# Nanobody side chains at the surface of a gpW family protein

The target is a gpW family head-tail joining protein from Alphaproteobacteria, possibly a single domain of it.

Target sequence: MTDAQRLVEAENALHQLETGQSVELTTYEGHTVKYTAAKAGELRAYIARLEARIAGRPARGALRIRFGR

Starting nanobody, numbered sequentially along the chain: QVQLQESGGGLVQAGGSLRLSCAASERTSSIKVMGWFRQGPGKEREFAAAISLAEDKTYYADSVKGRFTISRDNDKNTVYLQMNSLKPDDTAVYYCAATNGFLRLLVSYPEVYQYWGQGTQVTVSS

Here is the predicted structure of the unmutated complex.
């Protein structure tokens, strides 16, 4: 699973928490974490770290355009 | 599974215009972001434009800003790329891409898109 796939999964999980569901995710460190609505802040922090990891990778050729930087 | 079909490509003289369309199948109604990528001869695939359907917000590569406009129809299953003031350097295969992720950042990264079309050729002659 790539970090980009983890990001899509985590963003969808955050949306599911907003609808009252709980979600289990396996982080890029290999930890499995169950997120509930009470842990939405922790999920947002994980998403921010994931975005930083993706943005910190060596850029491919002409794809240097990044939003939110 | 979502299927994406591009149309509207073709041959046009420099300075001309084309409008690309991308239709998504009805098999998944939860698409949140749609975008366009392009790959020119001997070049890497690059981001052109994206629209967040959830936020109704548009994003453009610097190389096309002011010339290209991405839009959507009311049913949210079709997006358009209006390409004006075309240059020979715009010659590429244009790919439509989509994801059901609630993405707000990194829309220019092809890795975050789950579904891809087969591409449509745009050729701009001098």
């Amino acid at each position: 699973m790539t970090d980009a796939q983890r990001l899509v999964e985590a963003e969808n999980a955050l949306h599911q928490l907003e609808t009252g569901q709980s979600v289990e995710l396996t982080t890029y460190e290999g930890h499995t974490v169950k997120y509930t609505a009470a842990k939405a802040g922790e999920l947002r922090a994980y998403i921010a770290r994931l975005e930083a990891r993706i943005a910190g990778r060596p850029a491919r050729g002409a794809l240097r355009i990044r939003f939110g930087r | 599974q979502v299927q994406l079909q591009e149309s509207g490509g073709g041959l046009v003289q420099a300075g001309g215009s084309l409008r690309l369309s991308c239709a998504a199948s009805e098999r998944t109604s939860s698409i949140k972001v749609m975008g366009w990528f392009r790959q020119g001869p001997g070049k890497e695939r690059e981001f052109a434009a994206a629209i967040s359907l959830a936020e109704d917000k548009t994003y453009y590569a610097d190389s096309v800003k002011g010339r290209f406009t991405i839009s959507r129809d009311n049913d949210k299953n079709t997006v358009y790329l209006q390409m004006n003031s075309l240059k020979p350097d715009d010659t590429a295969v244009y790919y439509c891409a989509a994801t059901n992720g609630f993405l707000r950042l990194l829309v220019s990264y092809p890795e975050v898109y789950q579904y891809w079309g087969q591409g449509t050729q745009v050729t701009v002659s001098s």

All structures and outcomes described here come from computation, and none has been measured in an experiment.

## CDR3 and the target's helices

The first variant changes tyrosine 109 to proline in the binder's CDR3 loop. No contacts can be assigned to Tyr109, because the starting nanobody has no reliable placement on the target. The modelled interface improves greatly, and this variant becomes the working design. The binder now settles into a defined position, with Pro109 resting against the target's Ile54. Proline restricts the backbone, so it may help hold the long loop in a suitable shape while offering a small nonpolar surface to the isoleucine.

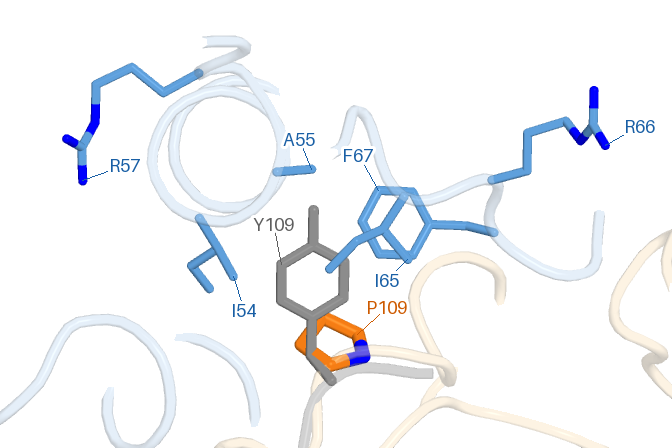
Tyrosine 109 to proline near target Ile54, Ala55 and Arg57, with the old side chain in gray, the new one in orange and target residues in blue. In every panel, a dashed line is a polar contact in that particular model; a bond that most other predictions lack is treated as absent in the text.

Next come leucine 105 to tryptophan and proline 109 to leucine. In the working design, Leu105 lies against target Glu51 and Pro109 against target Ile54. The calculation strongly disfavors the pair, and both are dropped. The binder loses its defined position. Tryptophan may be too bulky, or the loop may miss the stiffness of proline, but this variant cannot separate the two.

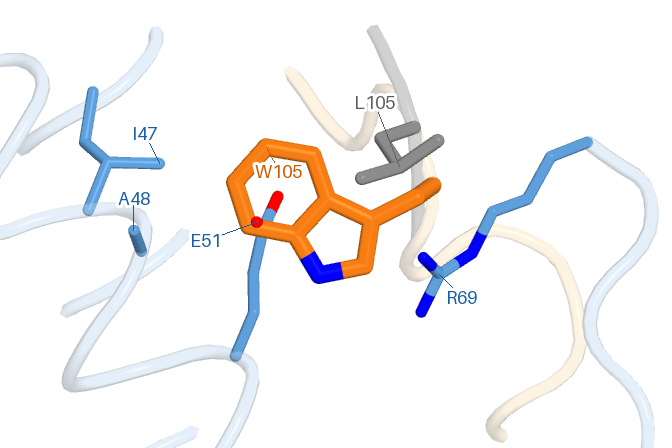
Leucine 105 to tryptophan, overlaid on the working design's pose near target Ile47, Ala48 and Glu51.

The following variant combines phenylalanine 102 to tyrosine with leucine 103 to methionine. Phe102 touches the target's Asn12 and His15, and its backbone hydrogen-bonds to Asn12. Leu103 sits on target Leu7, Val8 and Glu11. The modelled interface improves, and both changes are kept. Tyr102 retains the backbone bond and adds a hydrogen bond to His15, while Met103 covers the same three residues as leucine did. The binder shifts, loosening Leu105 from target Glu51 and Val112 from target Ala4. Either the added hydroxyl or the flexibility of methionine could account for the gain.

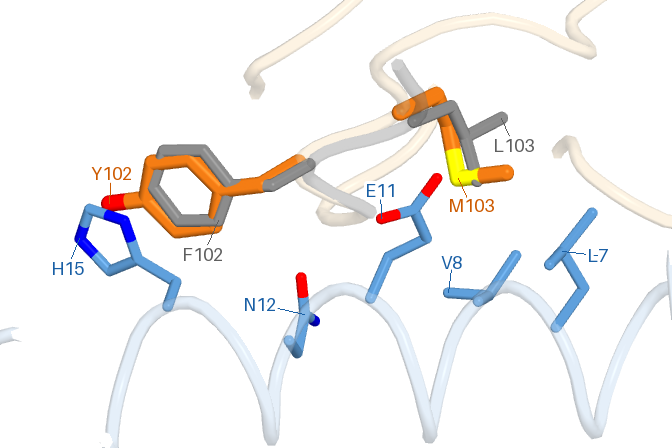
Phenylalanine 102 to tyrosine and leucine 103 to methionine, with target Leu7, Val8, Glu11, Asn12 and His15.

## CDR1 and the flanks of CDR3

In CDR1, lysine 32 to tyrosine replaces a residue with no consistent contact to the target. The modelled interface deteriorates sharply, so the working design keeps its lysine. The variant cannot be placed with confidence, a result the contacts do not explain.

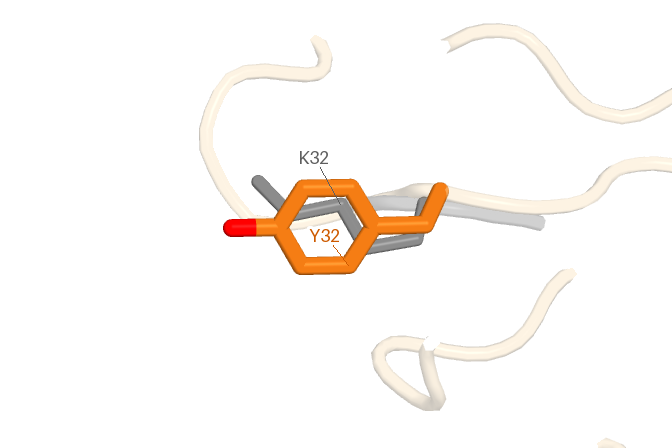
Lysine 32 to tyrosine, with no target residue near enough to be drawn.

Three CDR3 changes follow: tyrosine 102 to isoleucine, leucine 105 to serine and valine 112 to tyrosine. Tyr102 hydrogen-bonds to target Asn12 and His15, Leu105 only grazes target Glu11 and Glu51, and Val112 rests on target Val8. This set is heavily disfavored by the calculation and is discarded. No dependable arrangement of the complex remains. Losing the ring beside His15 and crowding Val8 with a large side chain are both plausible causes, and the serine may contribute too.

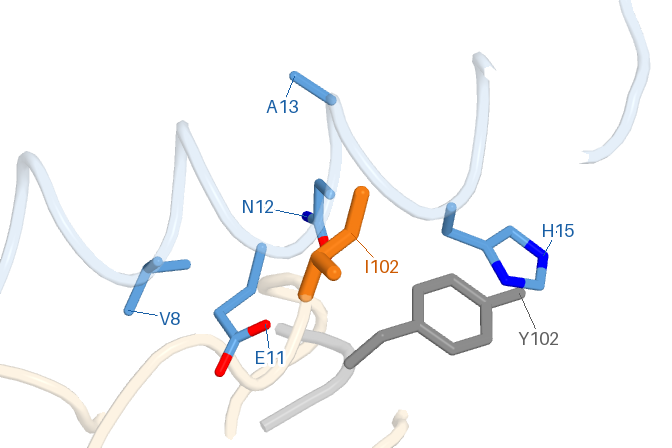
Tyrosine 102 to isoleucine, overlaid on the working design's pose beside target Glu11, Asn12 and His15.

Another variant joins lysine 32 to tyrosine, leucine 105 to glycine and valine 112 to isoleucine. As before, Lys32 has no lasting partner, Leu105 brushes target Glu11 and Glu51, and Val112 touches target Val8. The calculation favors this combination, and all three changes enter the working design.

Ile112 reaches both Ala4 and Val8 on the target, as might be expected of a slightly longer nonpolar side chain. Gly105 makes only glancing contact, and Tyr32 just reaches target His15. Meanwhile, the binder's Arg104 gains a salt bridge to target Glu18 and a hydrogen bond to the backbone of target Glu11, and it no longer sits near the like-charged target Arg44. Glycine may give the loop the freedom for this adjustment, though no one change can be credited. Tyr32, disfavored alone, is tolerated in this company, which shows how much a change can depend on its background.

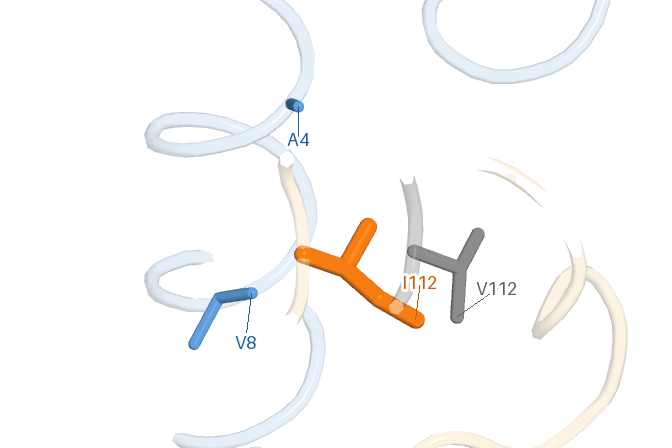
Valine 112 to isoleucine, with target Ala4 and Val8.

## The middle of CDR3

The next variant carries glycine 101 to aspartate, tyrosine 102 to phenylalanine and methionine 103 to tyrosine. Gly101 skims target Val8 and Asn12. Tyr102 now lies on target His15 and keeps its backbone bond to target Asn12, and Met103 covers target Leu7, Val8 and Glu11. A large deterioration of the modelled interface follows, and none of the changes is kept. The model finds no reliable position for the binder. Since an earlier working design accommodated Phe102, suspicion falls more on the new charge at 101 or the rigid ring at 103.

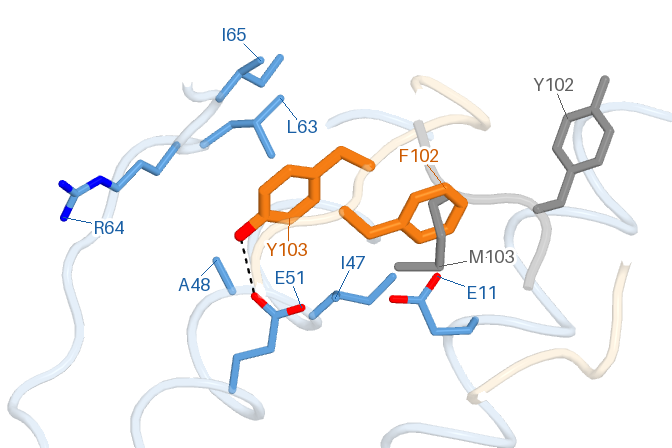
Methionine 103 to tyrosine and tyrosine 102 to phenylalanine, with target residues including Glu11, Ile47, Ala48 and Glu51.

Methionine 103 to leucine, on its own, restores the starting residue where Met103 meets target Leu7, Val8 and Glu11. It is disfavored by the calculation, and methionine stays. Leu103 holds only the Glu11 contact as the binder shifts. The backbone of binder Leu106 gains a hydrogen bond to target Glu51, but Arg104 loses its bond to the Glu11 backbone. Leucine covered all three residues in an earlier design, so the likely lesson is that unbranched methionine fits the present arrangement more easily.

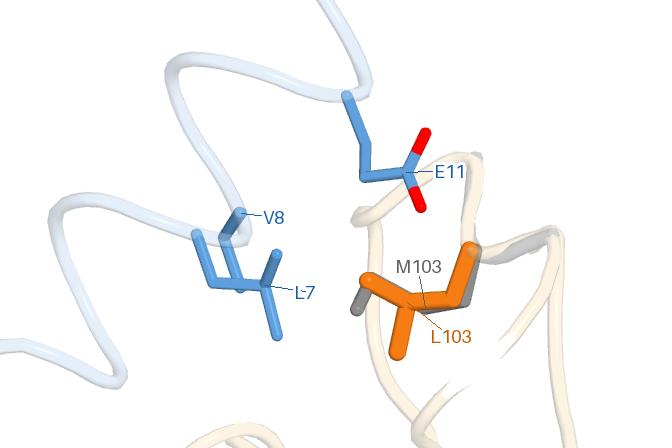
Methionine 103 to leucine, with target Leu7, Val8 and Glu11.

Arginine 104 to glycine is then paired with glycine 105 to leucine. Arg104 forms salt bridges with target Glu11 and Glu18, lies against Glu11 and Leu14, and makes hydrogen bonds with Glu11 involving both its own backbone and the target's. Gly105 hardly touches target Glu11 and Glu51. The modelled interface deteriorates severely, and the working design is unchanged. The complex no longer has a well-defined structure. Leu105 was tolerated earlier, so the likelier cause is removal of the arginine, whose positive charge complements two acidic residues.

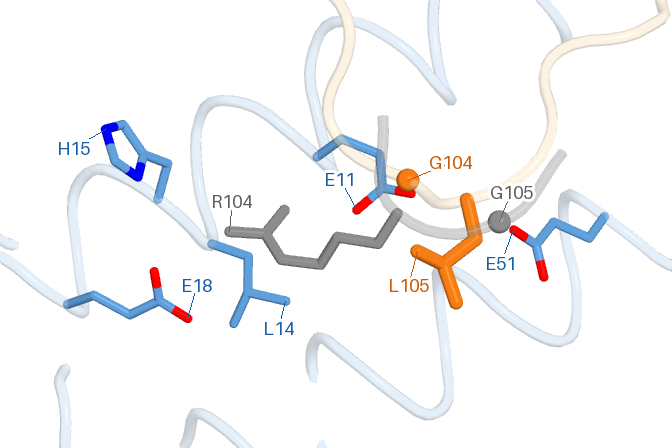
Arginine 104 to glycine and glycine 105 to leucine, overlaid on the working design's pose with target Glu11, Leu14, Glu18 and Glu51.

## Around the target's Asn12, His15 and Glu51

One variant combines glutamate 55 to leucine, in CDR2, with tyrosine 102 to isoleucine. Glu55 has no regular contact with the target, whereas Tyr102 engages target Asn12 and His15. The calculation disfavors the pair, which is set aside. Leu55 also stays clear of the target, and Ile102 keeps both the backbone bond and the His15 contact. A flat ring may suit histidine better than a branched chain does, but the contacts show no clear loss, and the CDR2 change could be responsible.

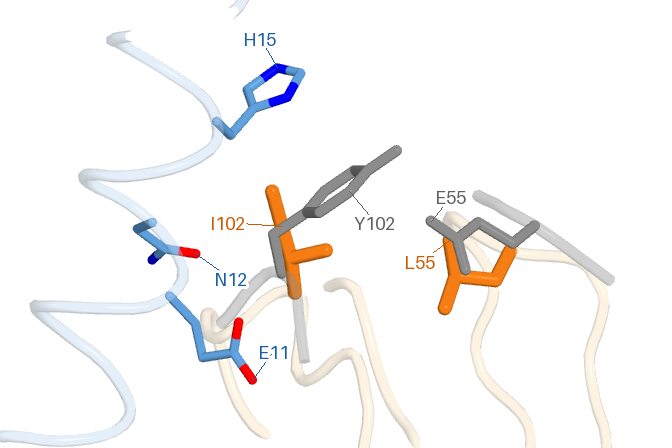
Tyrosine 102 to isoleucine and glutamate 55 to leucine, with target Glu11, Asn12 and His15.

Glycine 105 to serine adds a small polar side chain where the binder only brushes target Glu11 and Glu51. The modelled interface deteriorates markedly, so glycine remains. Ser105 does hydrogen-bond to Glu51, but the binder shifts and Arg104 loses its bond to the Glu11 backbone. Perhaps such a short side chain reaches Glu51 only at a cost to its neighbor. A new hydrogen bond has to be weighed against what moves to make it.

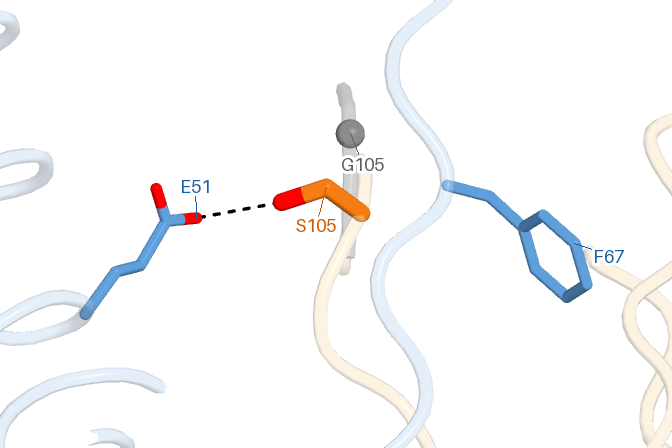
Glycine 105 to serine, with target Glu51 and Phe67.

Asparagine 100 to arginine, tyrosine 102 to serine and isoleucine 112 to tyrosine are made together. The backbones of Asn100 and Tyr102 both bond to target Asn12, the Tyr102 ring meets target His15, and Ile112 covers target Ala4 and Val8. The trio is strongly disfavored by the calculation and is not retained. The binder's placement becomes uncertain. Serine offers little surface to His15, and both variants with Tyr112 have fared poorly, although neither tests it alone.

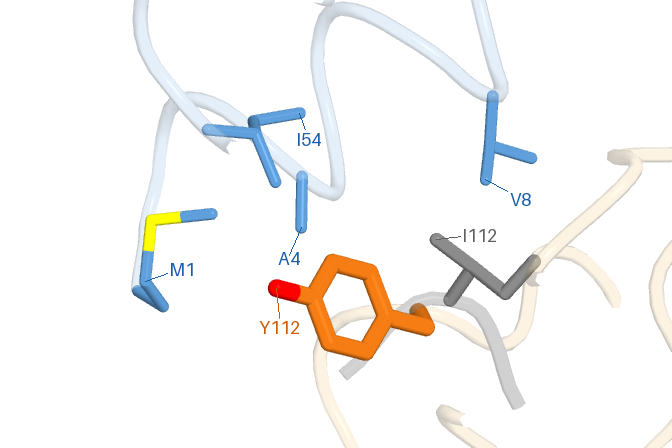
Isoleucine 112 to tyrosine, with target Met1, Ala4, Val8 and Ile54.

The next pair is tyrosine 102 to histidine and arginine 104 to tyrosine. Tyr102 contacts target Asn12 and His15, while Arg104 spans target Glu11, Leu14 and Glu18. Here the modelled interface deteriorates greatly, and both old residues stay. The binder shifts, with His102 preserving the contacts of its predecessor. Tyr104 keeps its backbone bond to Glu11, touches target Glu11 and Arg69, and hydrogen-bonds to His15. However, both salt bridges, the Leu14 contact and the bond to Glu11's backbone are gone, again suggesting that this site calls for a positive charge.

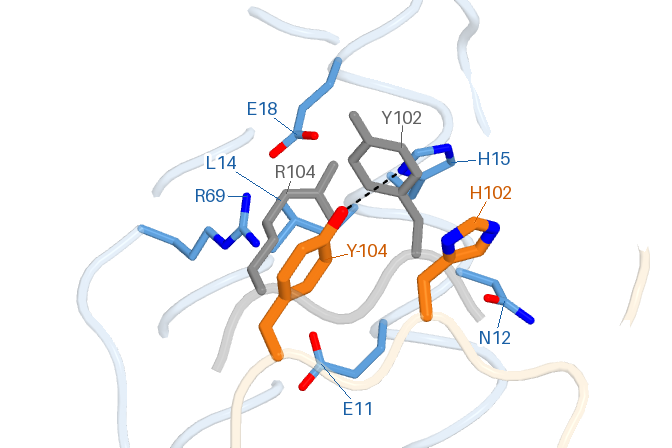
Arginine 104 to tyrosine and tyrosine 102 to histidine, with target Glu11, Asn12, Leu14, His15, Glu18 and Arg69.

Valine 33 to threonine, in CDR1, is combined with glycine 105 to arginine. Val33 makes no persistent contact, and Gly105 lies at the fringe of target Glu11 and Glu51. The modelled interface improves, and the working design takes both changes. The binder shifts, and Arg105 lies along Glu51 and forms a salt bridge with it. Unlike serine, arginine offers both reach and an opposite charge. That makes it the more plausible source of the gain, though an indirect effect of Thr33, which stays off the target, cannot be excluded.

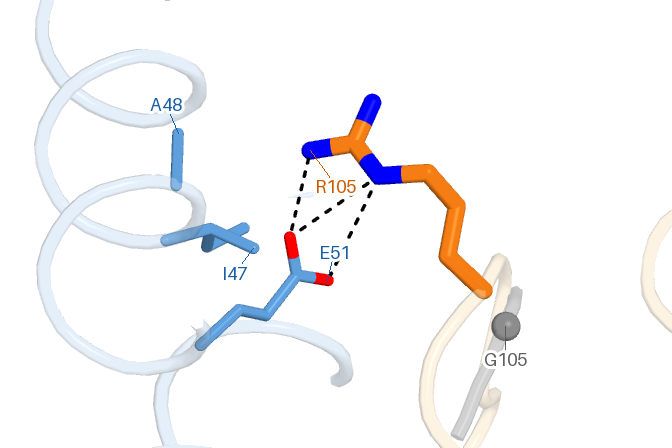
Glycine 105 to arginine, with target Ile47, Ala48 and Glu51.

## CDR3 beside the target's Ala4, Leu7 and Val8

Glycine 101 to leucine places a side chain where the loop passes lightly over target Val8 and Asn12. The calculation disfavors it by a wide margin, and glycine is retained. The binder can no longer be positioned reliably. Position 101 sits between two residues whose backbones bond to Asn12, so it probably needs glycine's small size or backbone freedom. This would also fit the earlier variant containing Asp101.

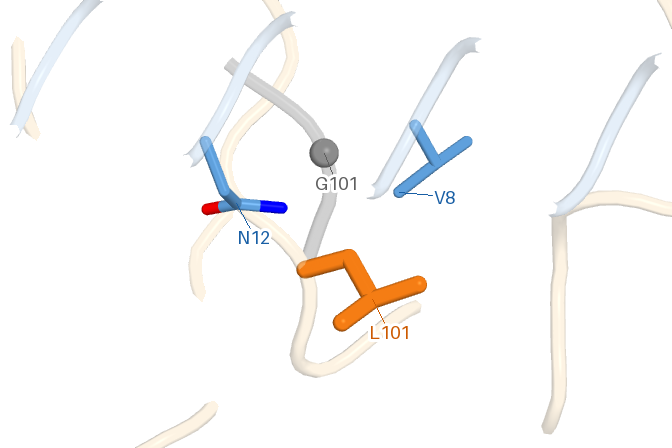
Glycine 101 to leucine, with target Val8 and Asn12.

A further variant brings together asparagine 100 to tyrosine, leucine 106 to glutamate and glutamate 111 to tyrosine. Asn100 bonds through its backbone to target Asn12, Leu106 nestles against target Leu7, Glu51 and Ile54, and Glu111 grazes target Thr2 and Ala4. The modelled interface deteriorates steeply, and all three changes are dropped. No trustworthy placement emerges. Glu106 would put a negative charge beside Glu51 and two nonpolar residues, a likely mismatch, although either tyrosine could also interfere.

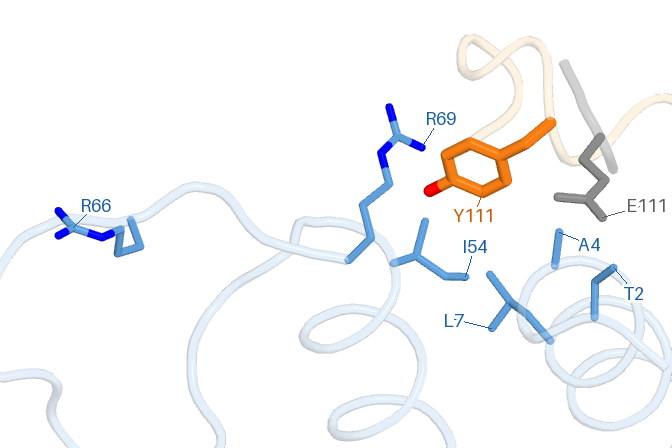
Glutamate 111 to tyrosine, with target residues including Thr2, Ala4, Leu7 and Ile54.

## The complex as a whole

The best design overall is the variant that introduced Thr33 and Arg105, and it also carries Tyr32, Tyr102, Met103, Pro109 and Ile112. The calculation favors it far above the starting nanobody and models its interface with confidence.

Final sequence: QVQLQESGGGLVQAGGSLRLSCAASERTSSIYTMGWFRQGPGKEREFAAAISLAEDKTYYADSVKGRFTISRDNDKNTVYLQMNSLKPDDTAVYYCAATNGYMRRLVSPPEIYQYWGQGTQVTVSS

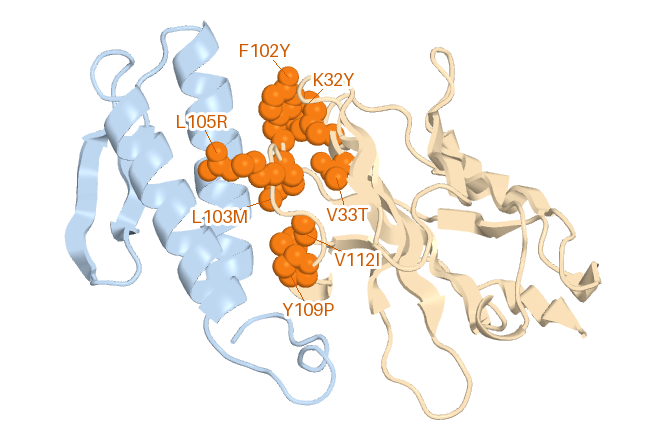
The whole final complex, with the target in pale blue, the binder in pale orange and side chains that differ from the start as orange spheres.

## What this target wants from a binder

The predictions favor an interface carried by CDR3 against the target's helices. They favor long, positively charged side chains facing the acidic residues: Arg104 for target Glu11 and Glu18, and Arg105 for target Glu51. The nonpolar surface is best matched by aliphatic side chains, with Met103 on target Leu7 and Val8, Leu106 on target Leu7 and Ile54, and Ile112 on target Ala4 and Val8.

The favored designs also place Tyr102 against target His15, while the backbones of binder residues 100 and 102 bond to target Asn12 with a glycine between them. Pro109 is worth keeping even though it is not among the final design's main contacts, since its role may be to shape the loop.

The predictions argue against leucine at 101 or serine at 105, and they prefer methionine to leucine at 103. On the weaker evidence of combined changes, they also discourage removing Arg104, placing acidic residues at 101 or 106, and introducing large aromatic rings at 100, 103, 105 or 112.